How does a small helical protein grip a surface that is part oily and part charged? The site on this target, a head-tail adaptor protein, pairs a largely nonpolar helical face with strands and loops bearing polar groups. A binder has to cover the first without stranding the second away from water.

Target: MSSPLDPAFEAAHDALFAVFGEPAIVRRGRRPPVPVRVVITYNVAELGDYSQGFARVTTVKFRNPEWRPRAGDVLHVPGGRFRIERIVVDDGFVTETVLHG

Starting binder, a 72-residue minibinder: SFARRIRRFVKFVFGHNPEFARLILRELKERMSPKKWRRFKRLVEKVLENGGDVPEEEAEELFELLLEALRQ

Co-folded model of the target and the binder:
Amino acid sequence: MSSPLDPAFEAAHDALFAVFGEPAIVRRGRRPPVPVRVVITYNVAELGDYSQGFARVTTVKFRNPEWRPRAGDVLHVPGGRFRIERIVVDDGFVTETVLHG
Amino acid sequence: SFARRIRRFVKFVFGHNPEFARLILRELKERMSPKKWRRFKRLVEKVLENGGDVPEEEAEELFELLLEALRQ
Repeated sequence: MSSPLDPAFEAAHDALFAVFGEPAIVRRGRRPPVPVRVVITYNVAELGDYSQGFARVTTVKFRNPEWRPRAGDVLHVPGGRFRIERIVVDDGFVTETVLHG
Repeated sequence: SFARRIRRFVKFVFGHNPEFARLILRELKERMSPKKWRRFKRLVEKVLENGGDVPEEEAEELFELLLEALRQ
């Protein structure tokens, strides 16, 4: 028996990505490239080594049903190609990652 | 529970990423009446101030305002 709330939360995420997301292509190794819609956030301050100051990173959110990212995946957007460095959080609907510089 | 899932959604979307929260505020201002946007802004600010945690009623209100604006 399906819960009516699961489709509602999926629709909410669809709407967020439709408004704030942008088209991209993601690759894992030699597998075929996959078109995705991702939310990219630039210049996020991340606590780093205090003697070296702040690190500024780019984060990318993926919709889990569309793509579950891993470190090492390669993301292509207009203007560049970036490697996923690590996973920050996965809430069951969305996985947030940090890109390698 | 329903309320728990809404609170987790609000925490993830707004509480864990202040830069995304600011982007949402900026973009959705044009999609809301001035009165609704001011209420929405206060709720988002409260979530950011409390690390993503707010009372269930406020999380539900924020969720509803967000969805209303996104569906335009």

Nothing here is measured: the structures are predicted, and every binding outcome is inferred from them. Each trial alters the template, meaning the best design so far.

## Trial 1: Two leucines

What follows from L28I/L67Y? Binder Leu28 rests on target Phe20, and binder Leu67 on target Ala12.

Result: The pair is predicted to diminish binding, and the starting design remains the template. No reliable pose emerges. Tyrosine may crowd the alanine, but either replacement could be responsible.

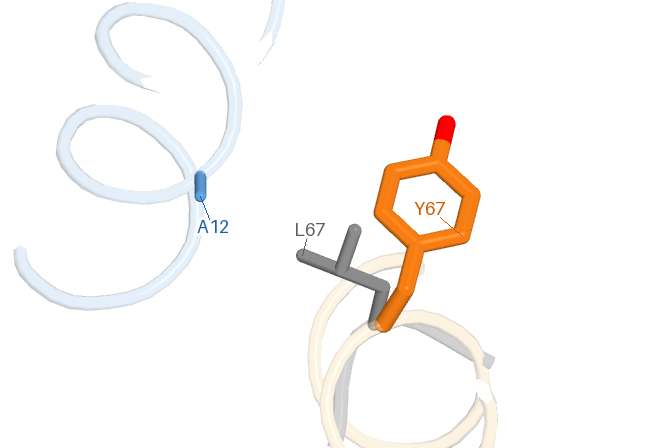
L67Y near target Ala12, overlaid on the earlier pose, with the old side chain gray, the new orange and target residues blue. Dashes in these pictures mark polar contacts in a single prediction; some don't hold up in repeat predictions, and the text doesn't count them.

## Trial 2: Position 37

What does W37F do? Trp37, in the binder's third helix, makes no lasting contact with the target.

Result: A large boost in binding is predicted, and this becomes the template. Phe37 also stays off the target. Elsewhere, binder Phe12, His16 and Asn17 gain target His13, Val89 and Thr41 respectively, while some other packing is lost. The smaller ring may let the helices settle differently, though the contacts do not establish a cause.

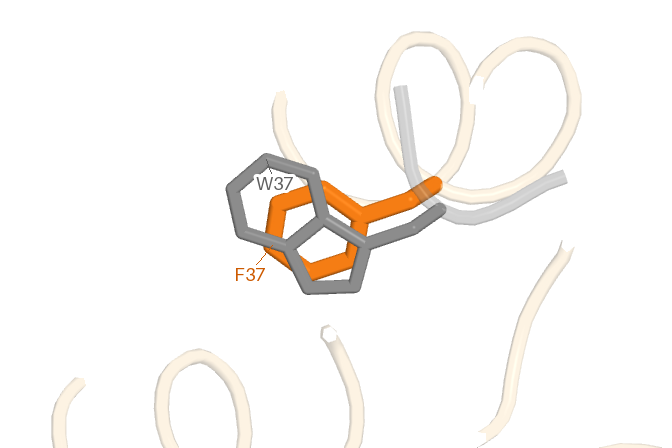
W37F, with no target residue near enough to draw.

## Trial 3: Positions 2 and 6

How does F2R/I6A fare? In the binder's first helix, Phe2 touches target Leu5, and Ile6 touches target Leu5 and Phe9.

Result: Together they are predicted to boost binding, and both are kept. Arg2 only grazes target Ala8 and Phe9, while Ala6 still meets that phenylalanine. Binder Phe63 and Leu66 now reach target Ala12 and Leu16, so less bulk may let the fourth helix approach. Neither replacement can take sole credit.

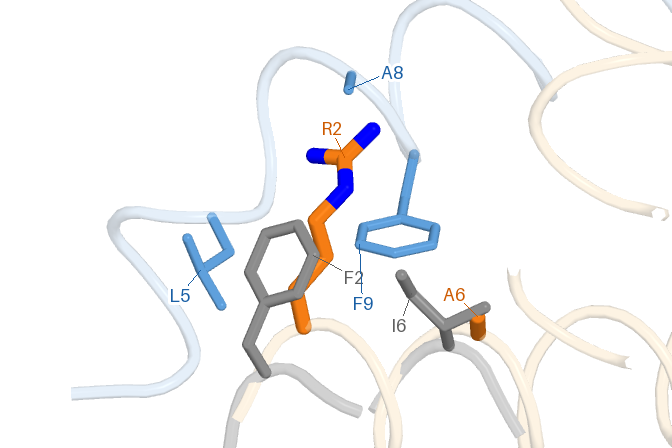
F2R/I6A beside target Leu5, Ala8 and Phe9.

## Trial 4: Positions 9 and 16

What happens with F9V/H16Y? Binder Phe9 lies against target Phe9, Ala12 and His13, and binder His16 against target Val89.

Result: Predicted binding diminishes sharply, so the template stands. The variant cannot be placed with confidence. Valine may be too short to fill the ring's space, although Tyr16 could also contribute.

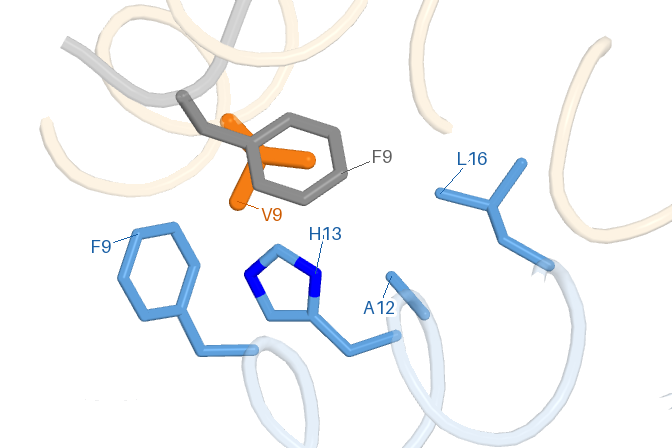
F9V among target Phe9, Ala12, His13 and Leu16.

## Trial 5: Position 9 alone

What about F9L, another replacement for the binder ring that spans target Phe9, Ala12 and His13?

Result: This is predicted to diminish binding greatly and is dropped. Leu9 keeps target Phe9 and His13 but misses Ala12, and binder Leu66 loses target Leu16. Being nonpolar seems insufficient here; the breadth of a flat ring probably matters.

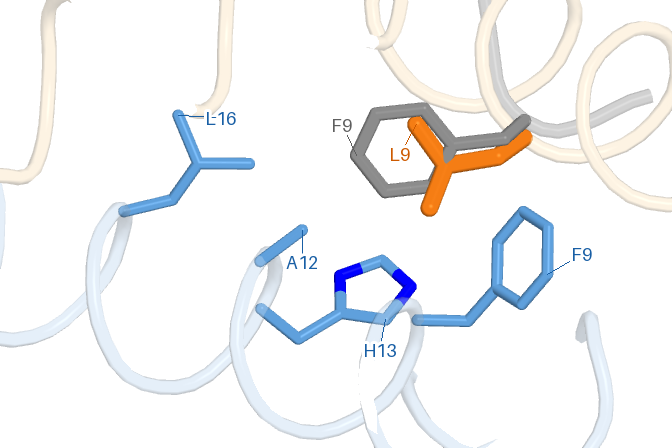
F9L with target Phe9, Ala12, His13 and Leu16.

## Trial 6: Two tyrosines

What comes of F9Y/N17Y? Binder Phe9 sits on the target's helix. Asn17, in a binder loop, touches target Thr41 and Val44 and hydrogen-bonds to Thr59 and Glu96.

Result: The prediction is for much diminished binding, with no dependable pose, and neither is kept. A hydroxyl at position 9 may be buried without a partner, or Tyr17 may disrupt the hydrogen bonds.

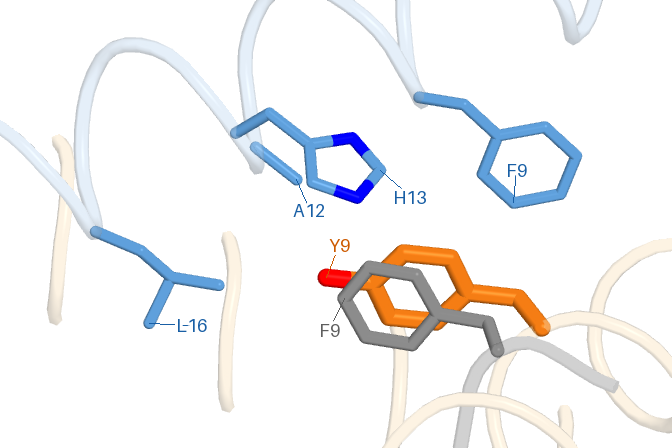
F9Y facing target Phe9, Ala12, His13 and Leu16.

## Trial 7: Position 63

What is the effect of F63L? Phe63, in the binder's fourth helix, covers target Ala8, Phe9 and Ala12.

Result: Leucine is predicted to diminish binding, so Phe63 stays. Leu63 reaches only target Phe9, and new contacts from binder Arg2 and Arg5 apparently do not compensate. Alanines leave a shallow surface that a large ring probably fills better.

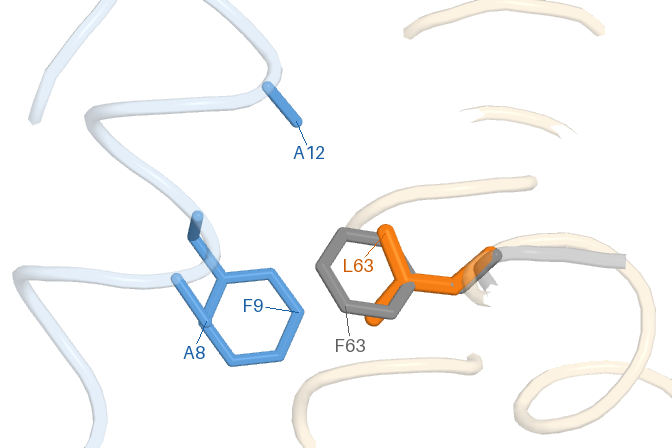
F63L against target Ala8, Phe9 and Ala12.

## Trial 8: Two arginines

How does R5Q/R31W turn out? Binder Arg5 forms a salt bridge with target Asp6 and leans on target Phe9. Binder Arg31 just brushes target Val19.

Result: Binding is predicted to diminish, leaving the template unchanged. Gln5 hydrogen-bonds to the backbone of target Pro4 and Asp6, and Trp31 settles on Val19. Losing the charge at position 5 may be costly even though binder Arg2 takes over the salt bridge, but the replacements cannot be judged separately.

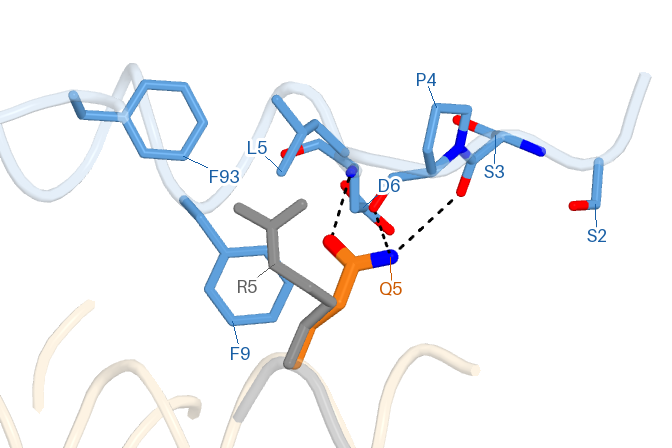
R5Q near target Ser3, Pro4, Leu5, Asp6 and Phe9.

## Trial 9: Positions 2 and 23

What does R2F/L23E bring? Binder Arg2 skims target Ala8 and Phe9, and binder Leu23 makes only faint contact with target Phe20.

Result: The pair is predicted to boost binding and joins the template. The restored Phe2 lies on target Leu5 and Phe9, and Glu23 rests against target Phe20. Binder Arg5 also gains a hydrogen bond to target Ser3. The ring may cover the nonpolar patch better, while glutamate may lend its carbon stem and keep its charge in water; their shares are unknown.

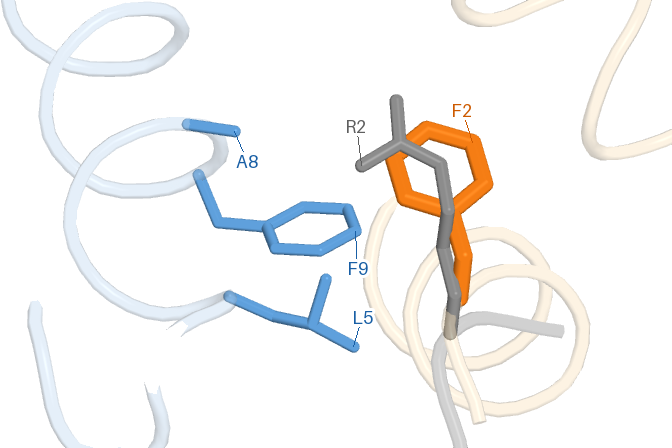
R2F beside target Leu5, Ala8 and Phe9.

## Trial 10: Positions 1 and 20

Where does S1I/F20L lead? Binder Ser1 hardly reaches target Leu5, while binder Phe20, in the second helix, presses on target Phe20 and Val39.

Result: Binding is predicted to diminish steeply, and the variant is set aside. It has no convincing pose. Removing the ring seems a likelier cause than changing the chain's tip, but that is not isolated.

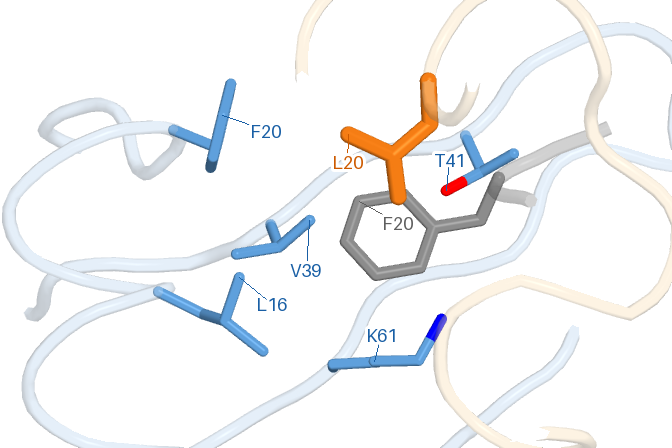
F20L among target Leu16, Phe20, Val39, Thr41 and Lys61.

## Trial 11: Two phenylalanines

What happens with F12R/F20H? Binder Phe12 contacts target His13, Val89, Asp90, Asp91 and Val94, and binder Phe20 contacts target Phe20 and Val39.

Result: These replacements are predicted to diminish binding and are not adopted. Arg12 forms salt bridges with target Asp91 and Glu96 but comes near the like charge of Lys61. His20 keeps target Phe20 and loses Val39. Repulsion and reduced nonpolar cover may outweigh the new charge pairs.

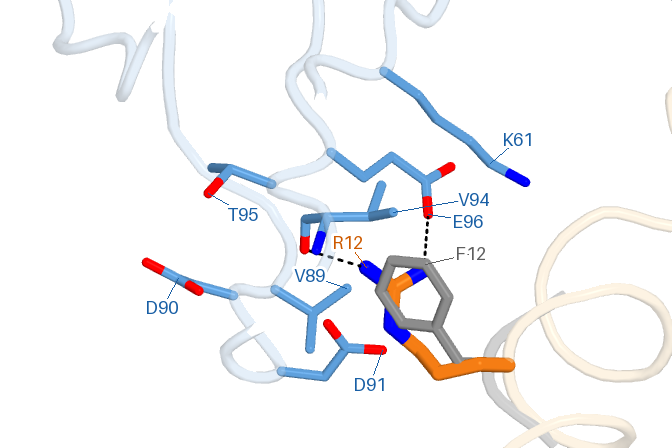
F12R near target Lys61, Val89, Asp91, Val94 and Glu96.

## Trial 12: Positions 24 and 27

How does I24Y/E27V perform? Binder Ile24 and Glu27 both flank target Phe20.

Result: Greatly diminished binding is predicted, so the template holds. Both new side chains touch target Phe20, and Tyr24 adds Leu16, while binder Phe12 loses target Asp90. The contacts explain little, though tyrosine's bulk might strain the fit.

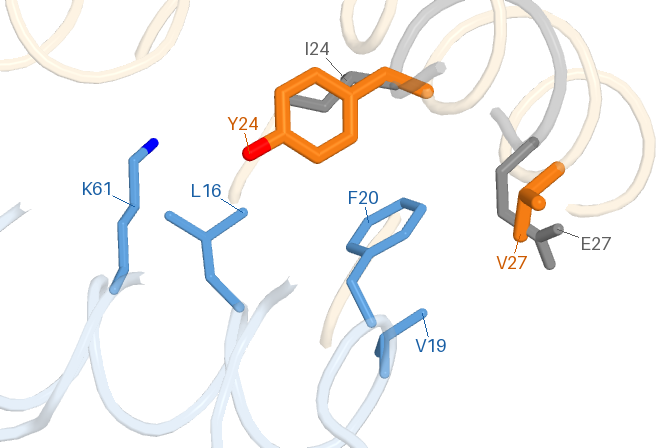
I24Y/E27V around target Leu16, Val19, Phe20 and Lys61.

## Trial 13: Position 5

What does R5F do? Binder Arg5 pairs with target Asp6, hydrogen-bonds to Ser3 and lies along target Leu5 and Phe9.

Result: It is predicted to diminish binding, and arginine stays. Phe5 retains only target Phe9, which binder Phe2 no longer touches. As with glutamine, the position loses its salt bridge, suggesting that it needs a charged tip as well as a carbon stem.

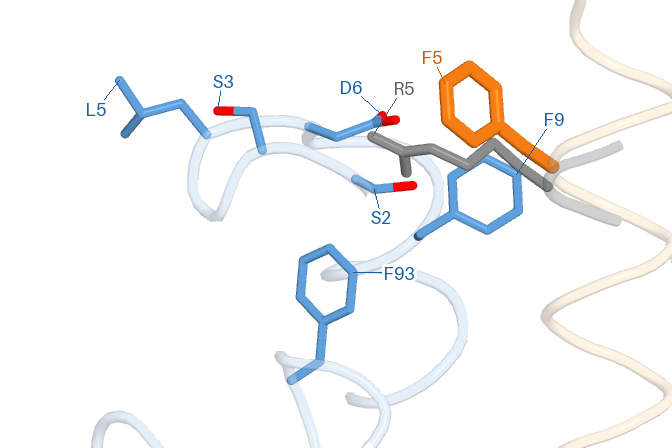
R5F near target Ser3, Leu5, Asp6 and Phe9.

## Trial 14: Position 20 alone

What follows from F20D, which replaces the binder ring lying on target Phe20 and Val39?

Result: Predicted binding is severely diminished, and the template is retained. Asp20 hydrogen-bonds to target Thr41 and forms a salt bridge with Lys61, but abandons the nonpolar contacts. Binder Asn17 also loses its hydrogen bond to target Thr59. The new polar bonds probably cannot repay the lost packing and the cost of taking aspartate from water.

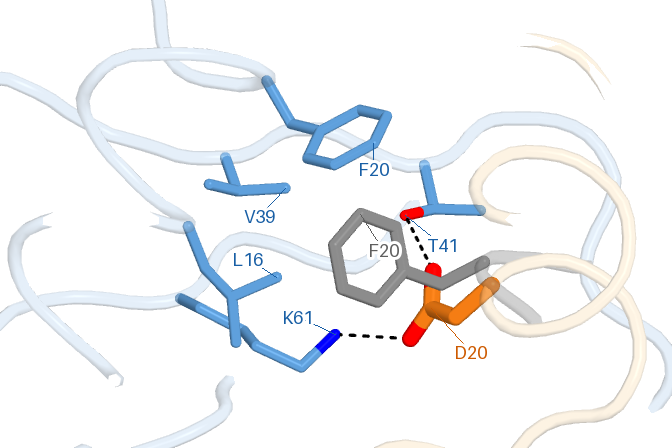
F20D with target Leu16, Phe20, Val39, Thr41 and Lys61.

## Trial 15: Position 27

What about E27S? Binder Glu27 lies beside target Phe20.

Result: Binding is predicted to stay about level, and the template keeps glutamate. Ser27 still touches target Phe20, now joined by binder Leu28. Neither length nor charge seems essential here, which hints that Tyr24 caused the loss in trial 12, although valine is untested alone.

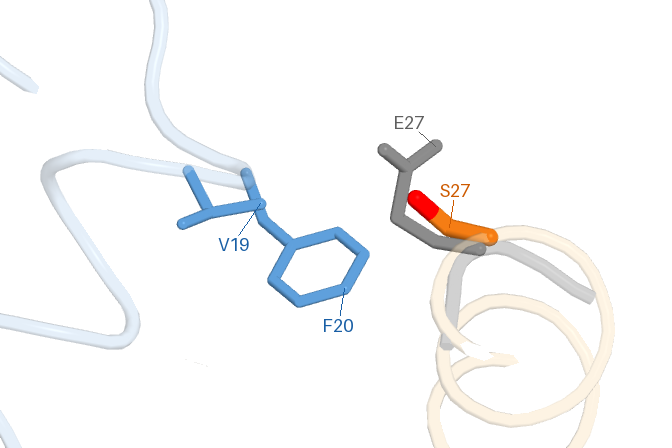
E27S next to target Val19 and Phe20.

## Trial 16: Position 13

What does V13I change? Val13, in the binder's first helix, touches target Leu16.

Result: Little difference in binding is predicted, so valine remains. Ile13 keeps target Leu16 and adds His13. There appears to be room for the extra carbon, but no clear reward.

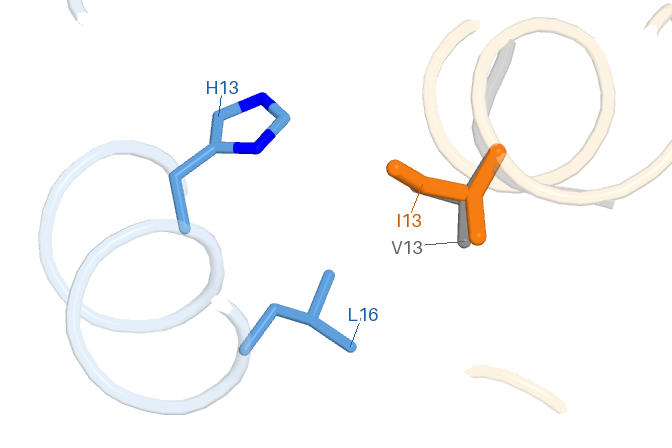
V13I beside target His13 and Leu16.

## What this target wants

The best design is the template from trial 9, carrying I6A/L23E/W37F. Its modelled interface is confident, and it is predicted to bind far better than the start.

Final binder: SFARRARRFVKFVFGHNPEFAREILRELKERMSPKKFRRFKRLVEKVLENGGDVPEEEAEELFELLLEALRQ

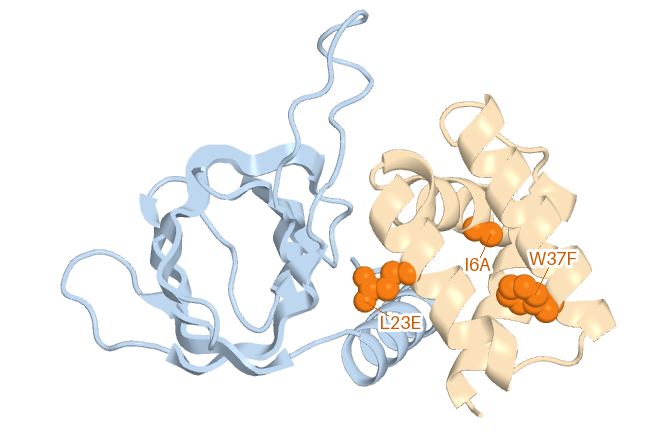
The final complex, with the target pale blue, the binder pale orange and side chains that differ from the start as orange spheres.

The predictions favor phenylalanine on the target's nonpolar surface: binder Phe9 and Phe63 over target Phe9 and Ala12, and binder Phe20 against target Phe20 and Val39. Each has support from a single replacement. Binder Phe2 near target Leu5 and Phe12 near target Val89 and Val94 also look suitable, though they are tested only in pairs. Binder Val13, Ile24, Leu66, Leu67 and Leu70 complete the nonpolar cover.

At the edges, the predictions favor binder Arg5 facing target Asp6. The final model also has binder Asn17 hydrogen-bonded to target Thr59 and Glu96, and binder Glu19 paired with target Arg56. Binder position 13 tolerates isoleucine and position 27 serine, while phenylalanine is preferred to tryptophan at position 37, away from the interface.

The predictions argue against shrinking the central rings, trading their packing for salt bridges, or removing the charge at binder position 5. Every variant that introduces tyrosine also fares worse, though always alongside another replacement.